Target: general secretion pathway protein GspF from Acidiferrobacter, possibly a single domain of it.

Target sequence: MHTPVNQEEFLDLLDQAIFETRDMLSMIESEGEDFELGENAGVFEVLERMLVALHTEICAGHHAFGGSALAYTDLLARFRSRIPFADVLEMLNTVQKDGFA

Starting minibinder sequence: MTLEELKKLVDETFEKIKEIAKNAPDELSFLIHALVLRYKLKKEIKKLPEGSPDKKELAKYMRMKLNEMVRELGDGGDALEYFAEQFEKMLDEL

Structure prediction before any mutation:
Amino acid sequence: MHTPVNQEEFLDLLDQAIFETRDMLSMIESEGEDFELGENAGVFEVLERMLVALHTEICAGHHAFGGSALAYTDLLARFRSRIPFADVLEMLNTVQKDGFA
Amino acid sequence: MTLEELKKLVDETFEKIKEIAKNAPDELSFLIHALVLRYKLKKEIKKLPEGSPDKKELAKYMRMKLNEMVRELGDGGDALEYFAEQFEKMLDEL
Repeated sequence: MHTPVNQEEFLDLLDQAIFETRDMLSMIESEGEDFELGENAGVFEVLERMLVALHTEICAGHHAFGGSALAYTDLLARFRSRIPFADVLEMLNTVQKDGFA
Repeated sequence: MTLEELKKLVDETFEKIKEIAKNAPDELSFLIHALVLRYKLKKEIKKLPEGSPDKKELAKYMRMKLNEMVRELGDGGDALEYFAEQFEKMLDEL
């Protein structure tokens, strides 16, 4: 996993996070009865919404890089062990806080 | 993917599941990670034609690997038993 050094690379990694989130939701939907995990399904629905909103804001030029953590920071802290791609979310948050070099 | 590339993917998948079993903080964390890996593996294998000899060979190979993992992990508790049951169901549907 490459550390993004500009907006384009950040969006590429964000696209990966969105894909992994949607893949999780698809698995839950297709395996529903075998994977009935109430709040855990809801976690990925909320995460998708936050990631898509972030993607939209960046593409619209309304997002400032550096200084503040991403909206999903508390969700990630609470549910890290249950998110198989948590390292992607952590990388995005680190780059967001530090800003581009 | 060739049959040999898919067998390598199976090997890598089971090694990841065993690593998760060692490191997961609880059974739910194990199940989520392991079931995701099974789902991703299922998607790759489903790209093979229905009735393909390669698909049958992979099902046999995966059953062997599942049995090896269950023996290696020993009494892994209810989560391992549930995962193994779900994996067996997937194999029967291939």

All structures and binding outcomes described here are computed predictions, not measurements.

## Variant 1: L28->I

L28->I leaves computed binding about level with the starting design, so it is not kept. L28, in the binder's second helix, rests against target R82. The variant cannot be placed reliably on the target, so the isoleucine's contacts are unknown.

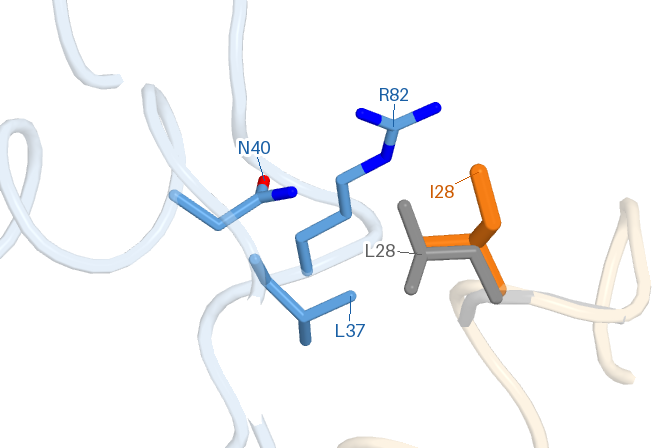
L28->I, with the old side chain in gray, the new one in orange and target L37, N40 and R82 in blue. The close-ups each come from a single predicted structure, whose polar contacts are dashed; the text counts only contacts that most of the models share.

## Variant 2: K89->T

K89->T is predicted to be harmless but brings no gain, and K89 stays. This fourth-helix lysine forms a salt bridge with target D34. Threonine makes no lasting contact and the binder sits differently, which suggests the bridge is dispensable.

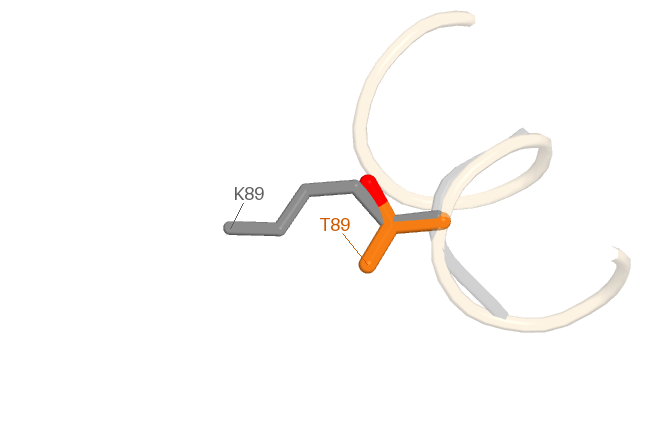
K89->T, with no target residue near enough to draw.

## Variant 3: I32->W + Y39->F

I32->W + Y39->F is predicted to weaken binding and is dropped. In the second helix, I32 lies against target L37, R82 and P84, and Y39 against target M27. The variant has no dependable placement. Tryptophan may be too bulky here, but neither mutation is tested alone.

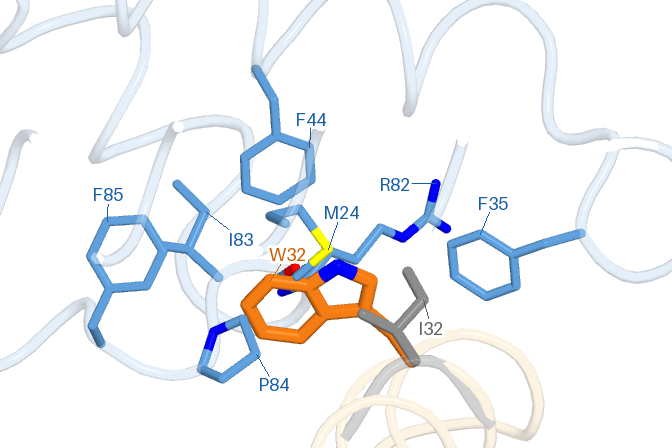
I32->W among target residues including M24, F35, R82 and P84.

## Variant 4: L28->R + K42->E

With L28->R + K42->E, computed binding goes down, and the starting design stands. The new contacts are uncertain, but charge repulsion is plausible at either site: arginine replaces a leucine touching target R82, and glutamate replaces a second-helix lysine paired with target E31.

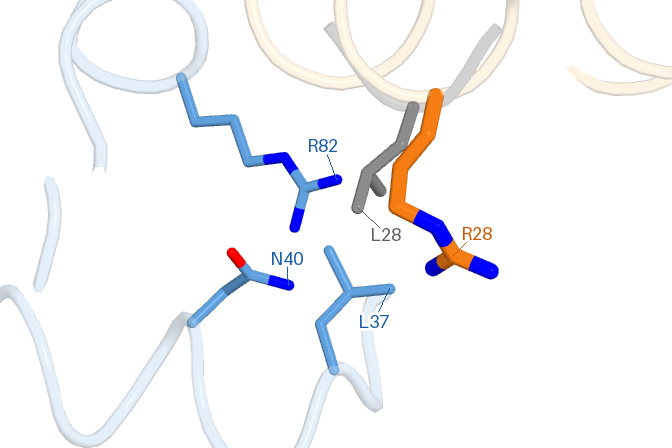
L28->R beside target L37, N40 and R82.

## Variant 5: R38->F

R38->F is predicted to be harmful and is discarded. R38, in the second helix, forms a salt bridge with target E31. No reliable complex emerges, but phenylalanine cannot supply that charge pairing, which may explain the loss.

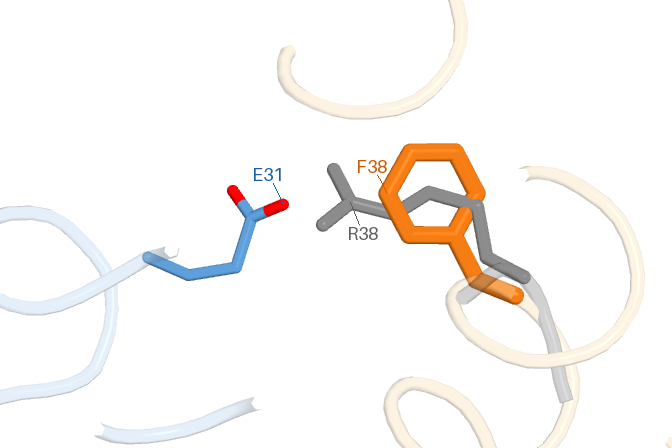
R38->F beside target E31.

## Variant 6: L28->M + Y39->N

L28->M + Y39->N is predicted to strengthen binding and becomes the best design so far. Where leucine touches only target R82, methionine also reaches E36, L37 and N40, and binder I32 gains contact with target N40. N39 only grazes target M27, on which the tyrosine rested. The longer, flexible methionine is a plausible source of the gain, though the two effects cannot be separated.

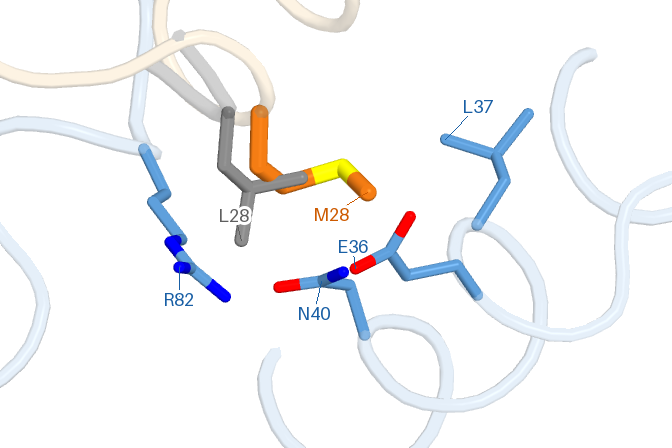
L28->M with target E36, L37, N40 and R82.

## Variant 7: G74->A

Computed binding goes down sharply with G74->A, so glycine stays. This binder loop residue has no stable target contact, and the variant's placement is uncertain, so contacts do not explain the drop. The loop may need a backbone shape that only glycine adopts easily.

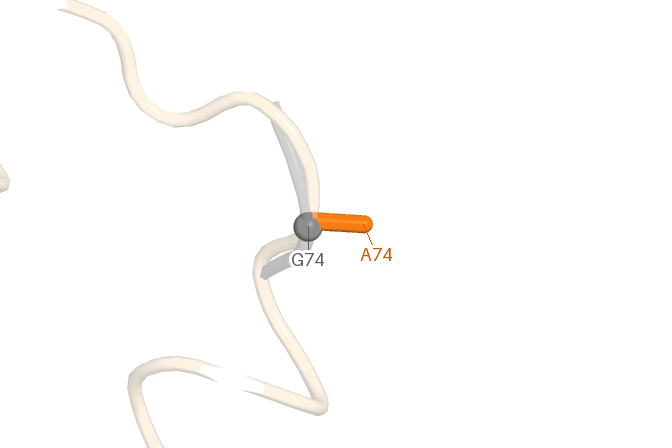
G74->A, with no target residue within drawing range.

## Variant 8: Q86->R

Q86->R is predicted to be helpful and is carried forward. The fourth-helix glutamine only brushes target E31, whereas arginine forms a salt bridge with it. Greater reach and a positive charge probably suit this acidic spot, which binder R38 also engages.

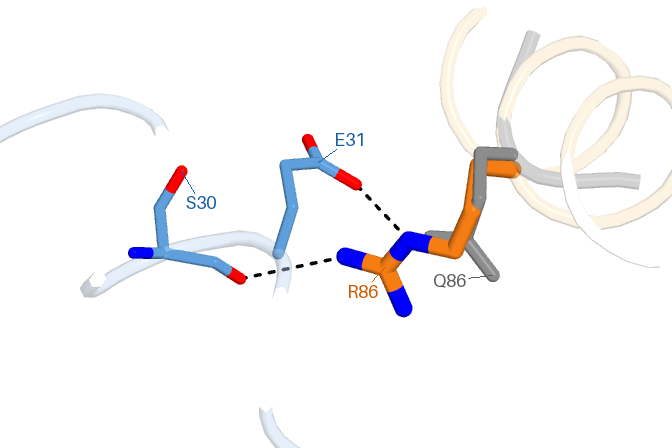
Q86->R with target S30 and E31.

## Variant 9: S29->I

S29->I is predicted to weaken binding and is not kept. S29, early in the second helix, hydrogen bonds to both the backbone and side chain of target S81. Isoleucine still touches S81 but makes neither bond. Binder P25, D26 and M28 also lose contacts with target S81, R82 and N40, respectively, suggesting that a branched, nonpolar residue unsettles this whole patch.

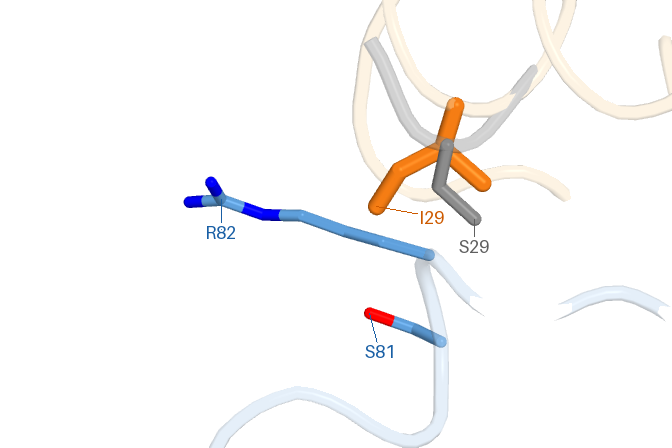
S29->I with target S81 and R82.

## Variant 10: L9->K

L9->K makes little difference to computed binding, and L9 stays. Neither side chain holds a contact with the target from this position in the binder's first helix.

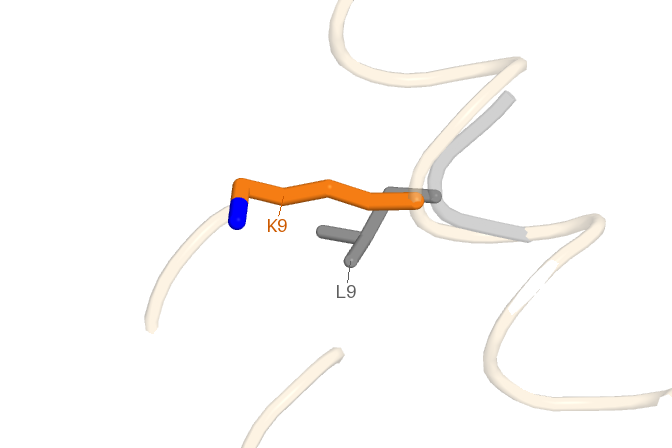
L9->K, with no target residue close enough to show.

## Variant 11: Y82->R

Y82->R is predicted to be harmless, without displacing the best design so far. In the fourth helix, Y82 hydrogen bonds to the backbone of target E31 and lies against D34 and F35. Arginine instead forms salt bridges with target D34 and E36. Binder R86 gains packing against target E31, while binder M28 and L31 lose target F35, so gains and losses may cancel.

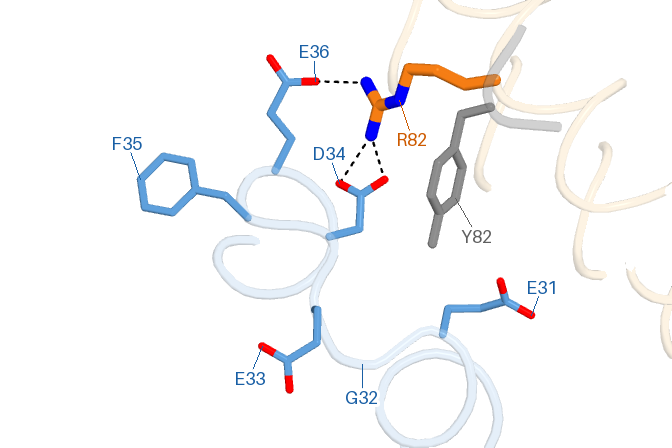
Binder Y82->R beside the target stretch from E31 to E36.

## Variant 12: V36->Y

With V36->Y, computed binding goes up, making this the best design so far. Valine, in the second helix, touches target M24 and P84. Tyrosine keeps both and adds packing and a hydrogen bond to target E20, which also gains a salt bridge from binder K40. The ring seems to suit the nonpolar surface while carrying its hydroxyl to the acidic edge.

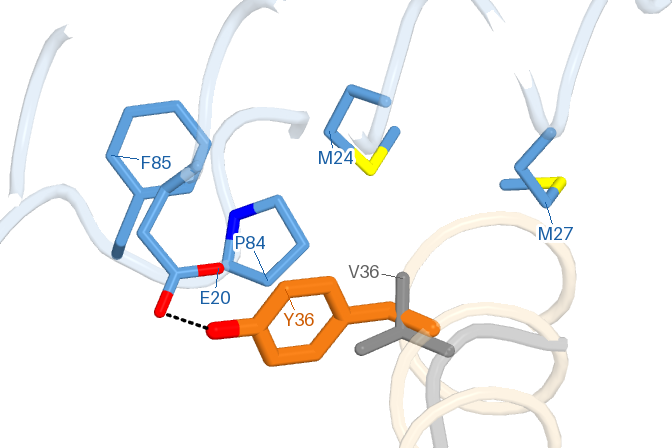
V36->Y with target E20, M24, M27, P84 and F85.

## Variant 13: S52->E

S52->E is predicted to be neutral and is set aside. Neither serine nor glutamate in this binder loop engages the target consistently.

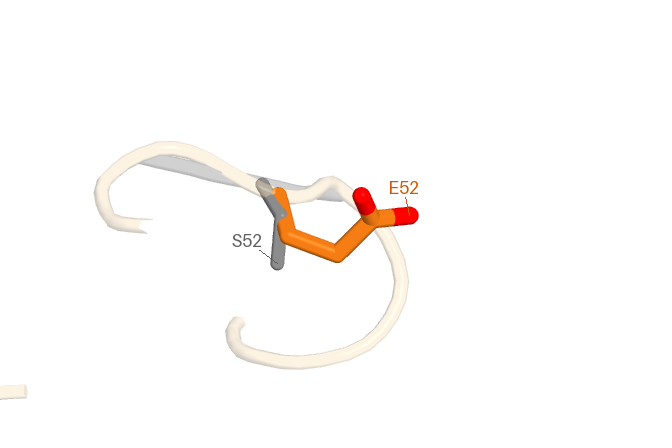
S52->E, with no target residue near enough to appear.

## Variant 14: A79->G

Computed binding holds about steady with A79->G, and alanine stays. A79, in the fourth helix, rests on target F35, which glycine hardly reaches. The methyl group apparently contributes little.

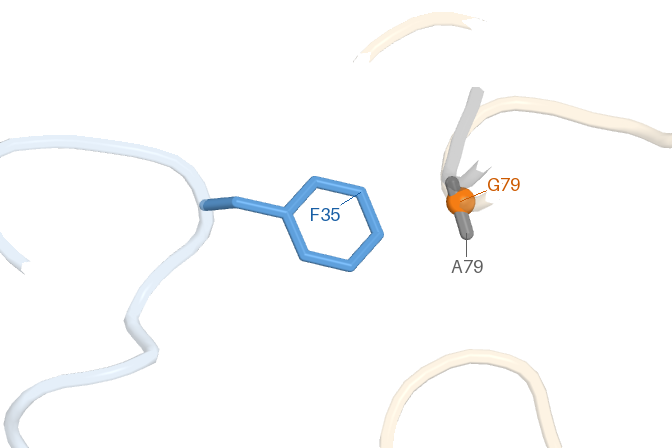
A79->G beside target F35.

## Variant 15: S29->D

S29->D is predicted to be harmless but is not adopted. Aspartate loses serine's hydrogen bond to the backbone of target S81, keeps the one to its side chain, and adds packing and a salt bridge with target R82. Set beside the isoleucine result, this suggests the position needs polar contacts more than serine itself.

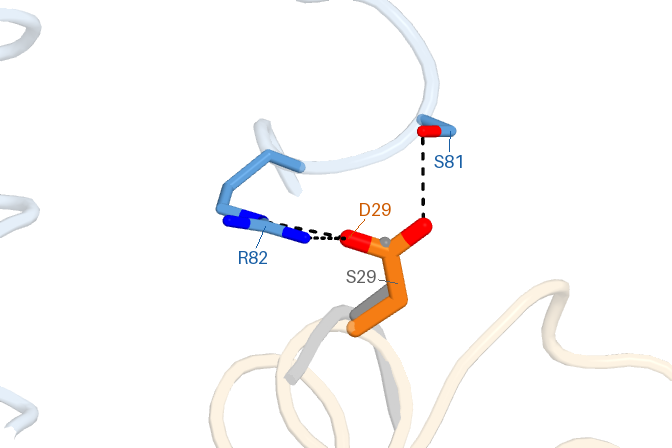
S29->D with target S81 and R82.

## Variant 16: R38->L

R38->L is predicted to be harmful, so arginine stays. Leucine loses the salt bridge to target E31 and finds no steady partner. The binder shifts: its P25, D26 and E27 lose target contacts, its K18 and L35 meet target F35, and its E68 approaches the like-charged target D87. Both nonpolar replacements at position 38 fare worse, which points to the charge pair mattering.

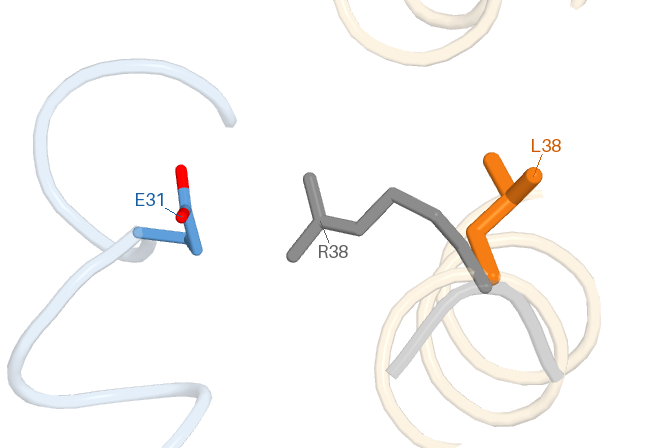
R38->L beside target E31.

## Variant 17: A79->S

A79->S leaves predicted binding essentially unchanged and is not kept. Serine lies against target F35 as alanine does. Together with the glycine result, this suggests several small residues fit here.

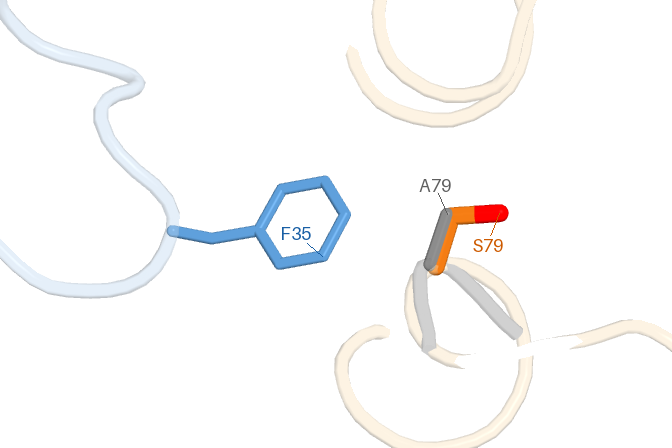
A79->S beside target F35.

## Variant 18: D26->Y + Y82->K

D26->Y + Y82->K is predicted to weaken binding greatly and is dropped. The salt bridge from binder loop residue D26 to target R82 disappears, as does the hold of binder Y82 on target E31, D34 and F35. Neither new residue makes a stable contact. Target F35 now meets binder F14 and K18 in place of E27 and M28, and binder P25 leaves target S81. Losing two anchors together may explain the large drop, but their shares are unknown.

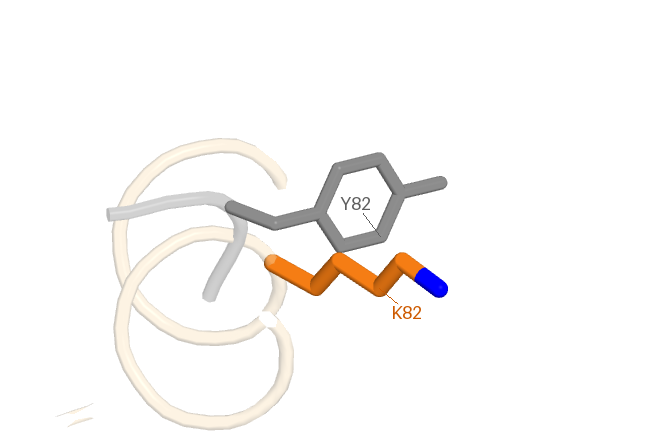
Binder Y82->K, with no target residue close enough to draw.

## Variant 19: K43->R

K43->R is predicted to be harmless, and the best design so far stands. Arginine keeps this second-helix position's salt bridge with target D23 and adds contact with target F19, to no evident benefit.

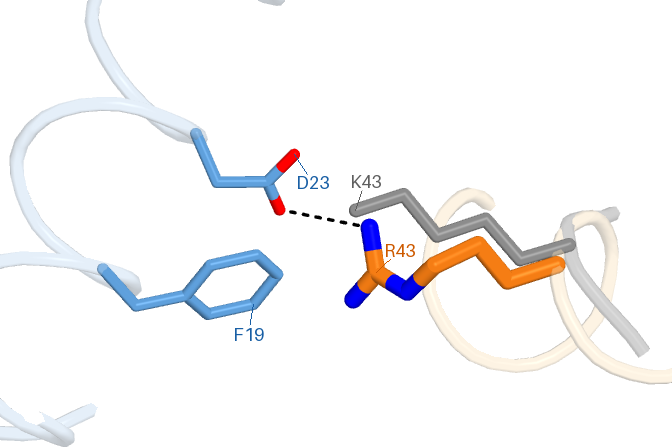
K43->R with target F19 and D23.

## The final design

The overall best design carries L28->M + Y39->N + Q86->R + V36->Y, and its predicted binding is far better than that of the starting design.

Final sequence: MTLEELKKLVDETFEKIKEIAKNAPDEMSFLIHALYLRNKLKKEIKKLPEGSPDKKELAKYMRMKLNEMVRELGDGGDALEYFAERFEKMLDEL

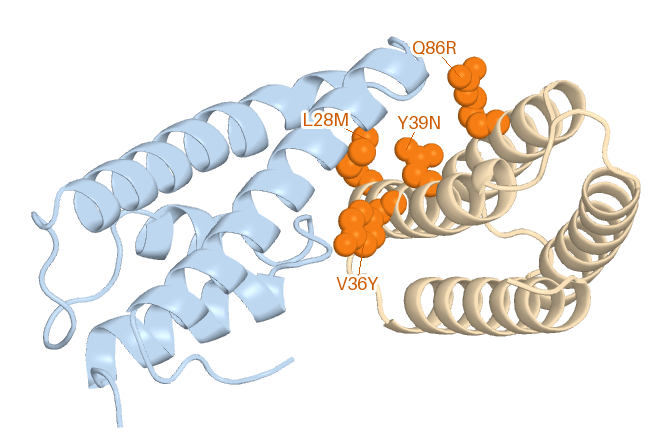
The final complex, with the target in pale blue, the binder in pale orange and side chains that differ from the start as orange spheres.

## What this target wants from a binder

The predictions favor a binder whose second helix carries most of the interface, supported by the fourth. Positive side chains face the target's acidic helix: binder R38 and R86 pair with target E31, K40 with E20, and lysine or arginine at 43 with D23.

For packing, they favor tyrosine at binder position 36, spanning target E20, M24 and P84, and retain I32 against target L37 and P84. Binder M28, favored together with N39, reaches target F35, L37, N40 and R82. Near target D34 and F35, binder position 82 accepts tyrosine or arginine, and 79 accepts small residues. At the target's S81 and R82 loop, the predictions favor serine or aspartate at binder position 29, alongside the salt bridge from D26.

They argue against nonpolar residues at binder position 38, isoleucine at 29, and alanine in place of G74, even though that glycine has no steady target contact. I32->W + Y39->F, L28->R + K42->E and D26->Y + Y82->K are also disfavored, with evidence only for the pairs.